Researcher: The target is gamma-aminobutyric acid receptor-associated protein, or GABARAP, a ubiquitin-like autophagy protein. The site spans an exposed strand edge, the hydrophobic pockets beside it and a charged rim. The binder is an antibody Fv.

Target: MKFVYKEEHPFEKRRSEGEKIRKKYPDRVPVIVEKAPKARIGDLDKKKYLVPSDLTVGQFYFLIRKRIHLRAEDALFFFVNNVIPPTSATMGQLYQEHHEEDFFLYIAYSDESVYGL

Starting design: VH: QVQLVQSGAEVKKPGSSVKVSCKASGGDFGYSRIGWVRQAPGQGLEWVGSVNRVSASANYARKFQGRVTITADKSSNIAYMELTSLRFEDTAVYYCARVHGGIYDIDDSSPDYELKVWGQGTTVTVSS VL: QSALTQPPSASGSPGQSVTISCTGTYNDDSNYDLASWYQQHAGKVPKLMIFEENKRRSGVPDRFSGSKSGNTASLTVSGLQAEDEADYYCSSYDSIRRTFVFGGGTKLTVL

Modeller: Every structure and outcome here is predicted rather than measured. H: and L: mark the binder's heavy and light chains, target residues have no prefix, and numbering is sequential along each chain.

At the start, CDR-H3 lies along the strand, with H:Y104 and H:I106 making backbone hydrogen bonds to L50 and K48. H:I103 sits among Y49, V51, F60, L63 and R67, and salt bridges surround this core.

Researcher: Would you expect H:Y31R with H:P111N to destabilise the complex?

Modeller: Yes, it is predicted to be less stable. H:Y31 only grazes Q59, whereas H:P111 rests against Y25, R28 and L50. Removing proline may cost both packing and loop rigidity, but the mutant cannot be placed reliably, so its contacts are unknown.

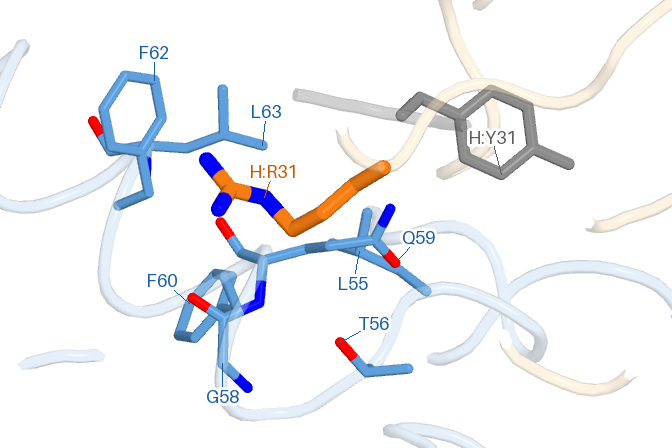
H:Y31R overlaid on the earlier pose near Q59, F62 and L63, with the old side chain gray, the new one orange and target residues blue. Only one of the repeated predictions is pictured each time, with dashes for its possible hydrogen bonds; the description keeps to bonds found in a majority of the models.

Researcher: Could H:D28Q with L:Y32F give a tighter hold?

Modeller: No, the predicted hold is looser. H:D28 in CDR-H1 lies against F62, while L:Y32 in CDR-L1 has no lasting target contact. The mutant's placement is uncertain, and those old contacts do not explain the loss.

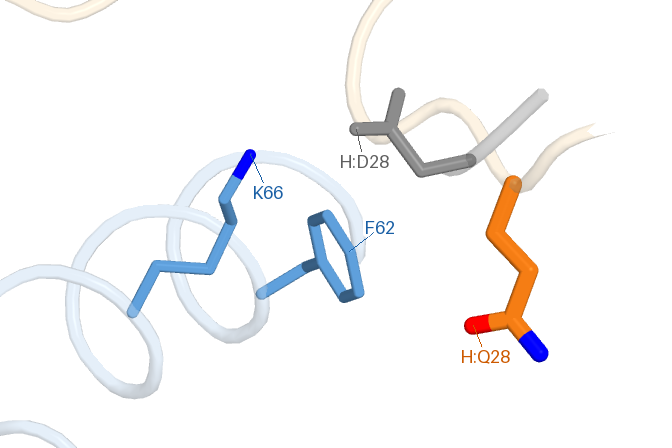
H:D28Q overlaid on the earlier pose beside F62 and K66.

Researcher: Gain, loss or no change from H:D28Y with H:Y113V?

Modeller: A large predicted loss, with no dependable binding geometry. Tyrosine may be too bulky where H:D28 meets F62, or valine too short to replace H:Y113 against R28.

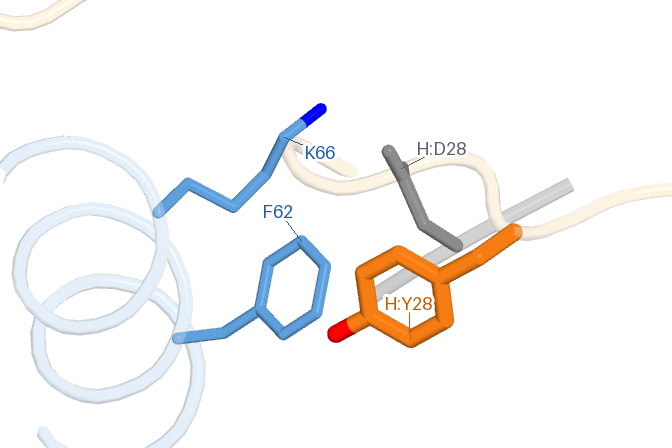
H:D28Y beside F62 and K66.

Researcher: Would H:I106M, H:S109P and L:R98G destabilise the complex?

Modeller: No, it is predicted to be stabilised, making this the best design so far. H:M106 keeps isoleucine's backbone bond and its packing with I21, P30, K48, Y49 and L50, and also reaches E17 and F104. The longer, flexible side chain may fill the pocket better, though the swaps are not separated.

Neither serine nor proline at H:109 steadily touches the target here. L:G98 gives up most of arginine's contact with D27, and the H:D108 salt bridge to K46 disappears.

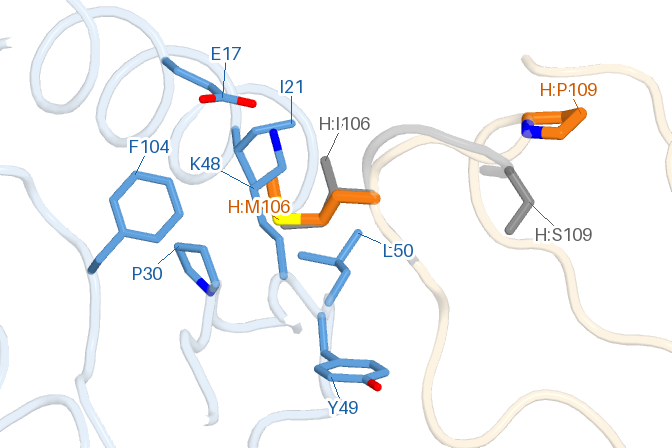
H:I106M and H:S109P, with target residues including I21, P30, L50 and F104.

Researcher: Building on that, could H:G30Y, H:N52S and H:Y113R tighten the hold?

Modeller: No, a much looser hold is expected, with the new contacts unresolved. H:G30 skims L55, Q59 and L63, where tyrosine may not fit. H:N52 hydrogen-bonds to Q59 and the D54 backbone, possibly beyond serine's reach. H:Y113 only brushes D27 and R28.

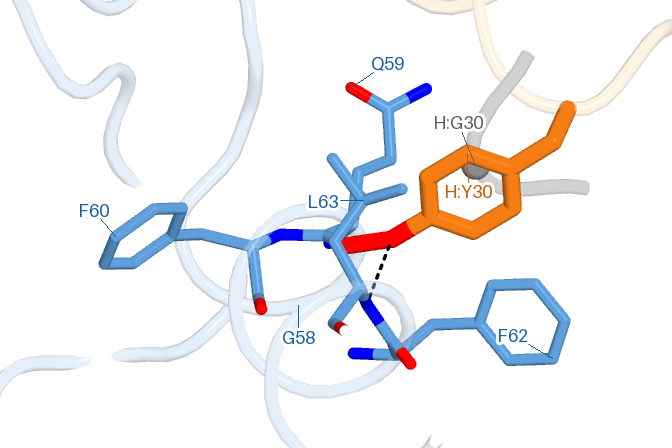
H:G30Y near Q59, F62 and L63.

Researcher: Gain, loss or no change from H:R33K, H:D105S and L:S30P?

Modeller: A large computed loss, and no trustworthy placement. Beforehand, H:R33 forms a salt bridge with D54 and H:D105 with K46, while L:S30 has no steady partner. Serine removes the charge facing K46, and lysine, though positive, may not reproduce arginine's geometry.

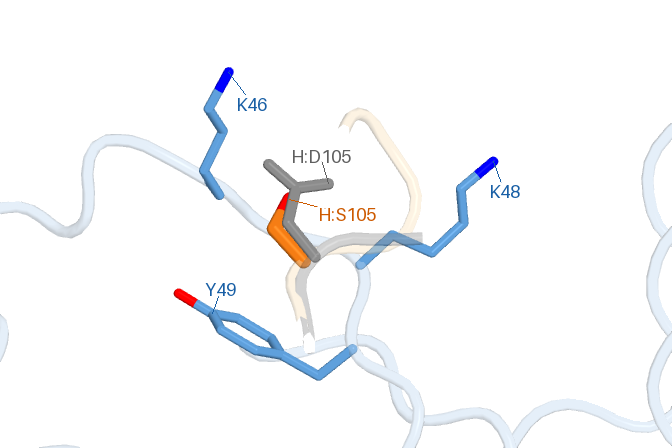
H:D105S beside K46, K48 and Y49.

Researcher: Would you expect H:A56G with H:G101E to destabilise the complex?

Modeller: No, the modelled complex is more stable, and both swaps join the best design so far. Where glycine has no steady contact, H:E101 in CDR-H3 forms a salt bridge with R28 and leans on P52. That plausibly outweighs its closeness to the negative D54. Position H:56 makes no consistent contact either way, though it could affect CDR-H2's shape.

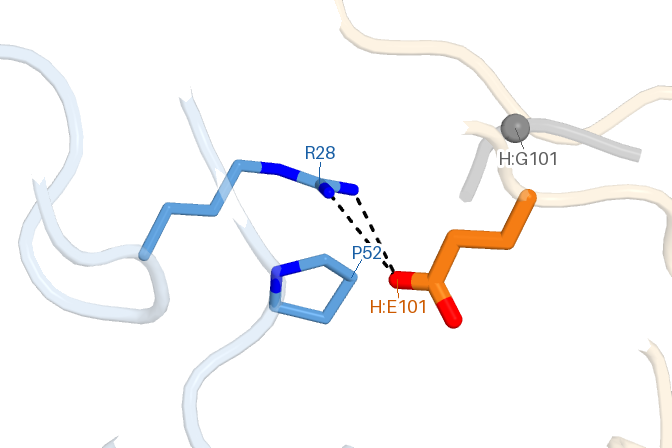
H:G101E beside R28 and P52.

Researcher: Could H:R33N with L:G98R give a tighter hold?

Modeller: No, the prediction is a far looser hold, in no clear orientation. L:G98R restores the arginine that originally lies against D27, so suspicion falls more on H:R33N, since neutral asparagine cannot keep the salt bridge to D54.

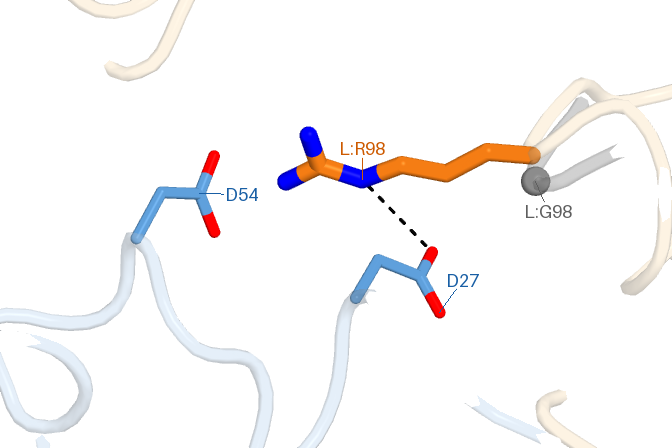
L:G98R near D27 and D54.

Researcher: Gain, loss or no change from H:E101W, H:P109T and L:D33W?

Modeller: A large loss is predicted. In the best design so far, H:E101 pairs with R28, H:P109 now touches Y25 and bonds to it through the backbone, and L:D33 pairs with K24 and hydrogen-bonds to Y25. The mutant's geometry is unclear, but bulky, neutral tryptophans probably suit these basic partners poorly.

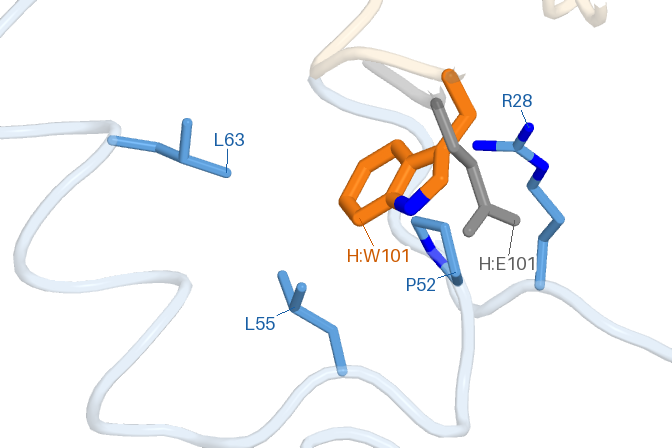
H:E101W near R28, P52, L55 and L63.

Researcher: Would H:F29L with H:R33A destabilise the complex?

Modeller: Yes, severely, according to the prediction, which cannot position the mutant with confidence. Leucine replaces an aromatic ring lying against Q59 and F62, and alanine removes the charge paired with D54. Both could weaken CDR-H1's grip.

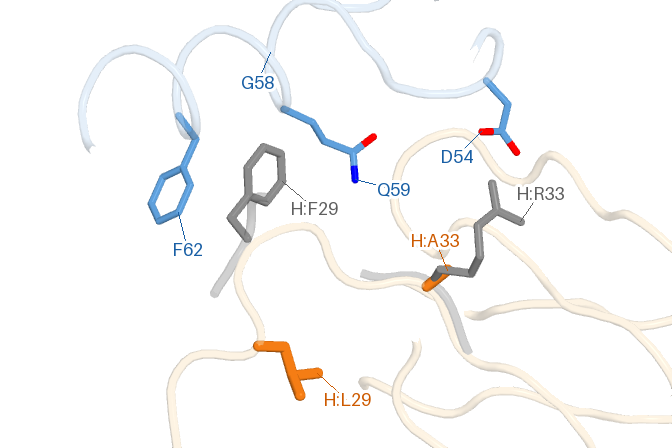
H:F29L and H:R33A overlaid on the earlier pose near D54, G58, Q59 and F62.

Researcher: Could H:F29L, H:S55N and H:D105G tighten the hold?

Modeller: No, the modelled hold is looser. H:L29 lets go of Q59 and F62, and H:G105 trades the K46 salt bridge for glancing contacts. H:N55 keeps serine's bond to the D54 backbone and adds contact with T56.

Elsewhere, H:D28 loses F62 and K66, H:Y31 shifts from L63 to Q59 and F62, and H:S57 gains a hydrogen bond to D54. The additions apparently do not repay the lost packing and charge pairs.

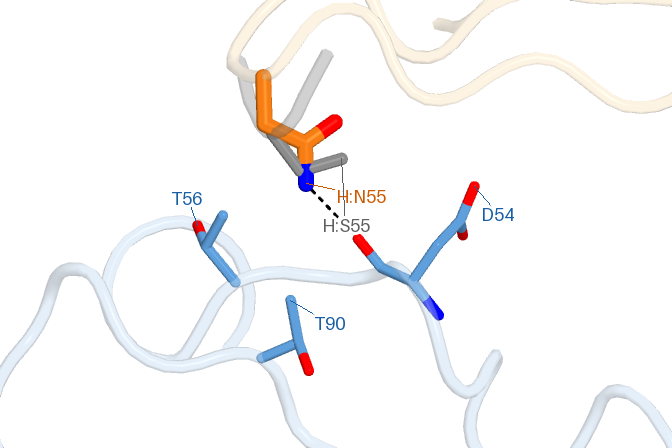
H:S55N beside D54, T56 and T90.

Researcher: Gain, loss or no change from H:R33A, H:N59K and L:D33Y?

Modeller: A large predicted loss. H:K59 gains a salt bridge to D27, where asparagine only grazes D54. However, H:A33 loses the bridge to D54, and L:Y33 loses both K24 and Y25. H:F29 also leaves F62, and H:M106 leaves L50, suggesting that changes at the rim can disturb the core.

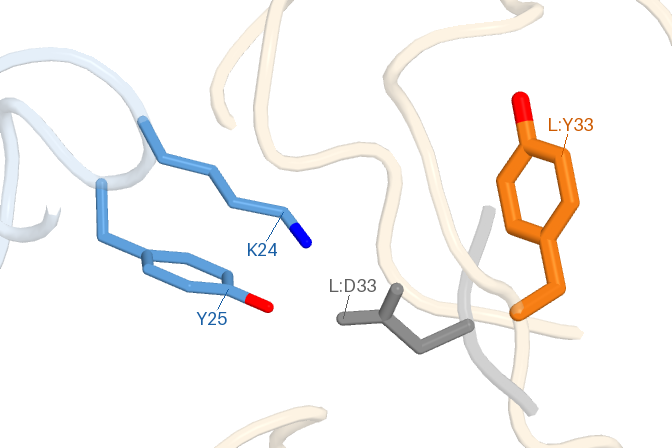
L:D33Y beside K24 and Y25.

Researcher: Would you expect H:R33Y with H:V54N to destabilise the complex?

Modeller: Yes, it is predicted to be far less stable, with no settled arrangement. Tyrosine cannot supply arginine's charge to D54, and polar asparagine may replace valine's packing against T56 and Q59 poorly.

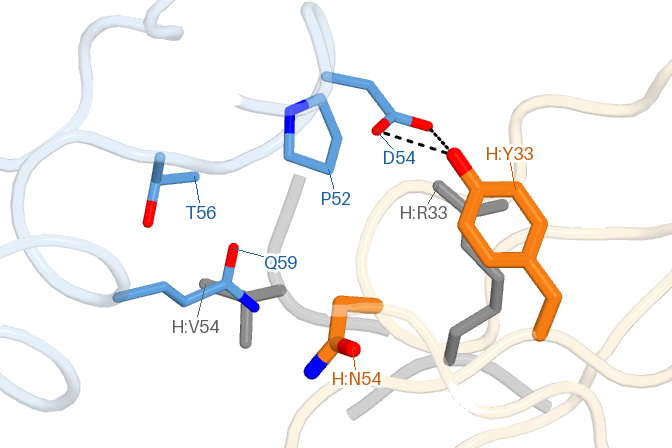
H:V54N and H:R33Y near P52, D54, T56 and Q59.

Researcher: Could H:D28L, H:Y104K and H:M106R give a tighter hold?

Modeller: No, the computed hold is much looser, and the new contacts are uncertain. Arginine would bring charge into methionine's largely hydrophobic pocket, and leucine cannot keep the salt bridge H:D28 now makes with K66. H:Y104 bonds to L50 through its backbone, so that swap is harder to interpret.

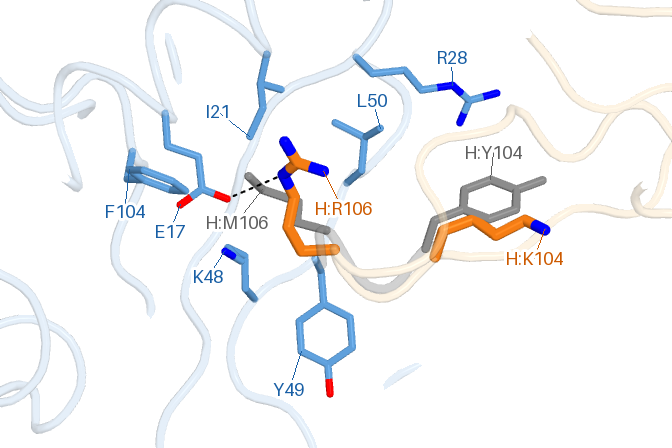
H:M106R and H:Y104K, with target residues including I21, R28, K48, L50 and F104.

Researcher: Gain, loss or no change from H:V54P with L:R57A?

Modeller: A predicted gain, and both swaps are kept. H:P54 retains valine's contact with Q59 but not T56, while L:57 in CDR-L2 has no steady contact before or after. Elsewhere, H:S57 gains a hydrogen bond to D54, H:D28 settles against K66, and L:D33 loses its bond to Y25. Proline may favourably stiffen CDR-H2, but the contacts do not establish the cause.

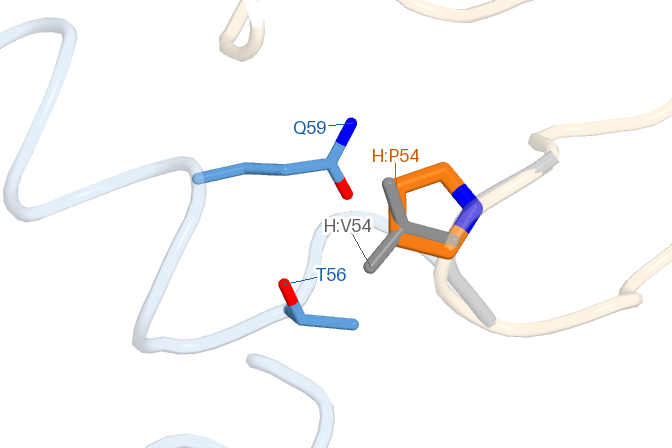
H:V54P beside T56 and Q59.

Researcher: Which design is best overall?

Modeller: The one carrying H:V54P, H:A56G, H:G101E, H:I106M, H:S109P, L:R57A and L:R98G. It is predicted to be far better than the start, with moderate confidence in its interface.

Final design: VH: QVQLVQSGAEVKKPGSSVKVSCKASGGDFGYSRIGWVRQAPGQGLEWVGSVNRPSGSANYARKFQGRVTITADKSSNIAYMELTSLRFEDTAVYYCARVHEGIYDMDDPSPDYELKVWGQGTTVTVSS VL: QSALTQPPSASGSPGQSVTISCTGTYNDDSNYDLASWYQQHAGKVPKLMIFEENKRASGVPDRFSGSKSGNTASLTVSGLQAEDEADYYCSSYDSIRGTFVFGGGTKLTVL

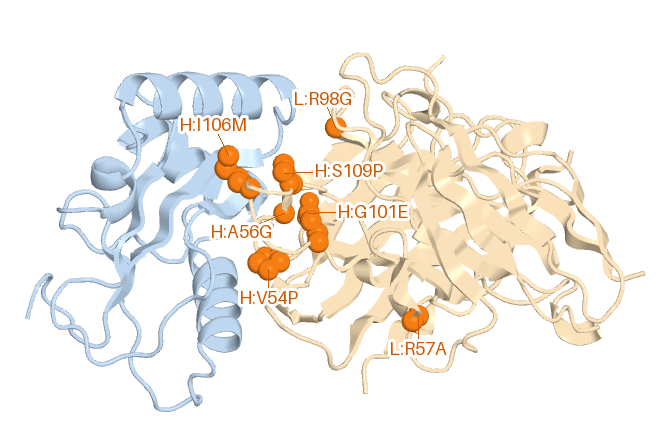
The final complex, with the target pale blue, the binder pale orange and side chains that differ from the start as orange spheres.

Researcher: What does this target want from a binder?

Modeller: The predictions favour a CDR-H3 that pairs its backbone with K48 and L50 and fills the neighbouring pockets with hydrophobic side chains, H:I103 and H:M106. Around that core, they favour complementary charges: H:R33 for D54, H:E101 for R28, H:D105 for K46, H:D107 for K48 and H:D28 for K66. The best design also places aromatic H:F29 against F62, H:P109 and H:P111 against Y25, H:P54 against Q59, and small polar CDR-H2 residues beside D54.

They disfavour replacing H:R33, since every mutant that does so fares far worse, even with lysine. They also argue against charge at H:106, bulky aromatics at H:30, H:101 or L:33, and removing the acids at H:28 or H:105. Because every mutant combines swaps, each of these preferences remains an inference.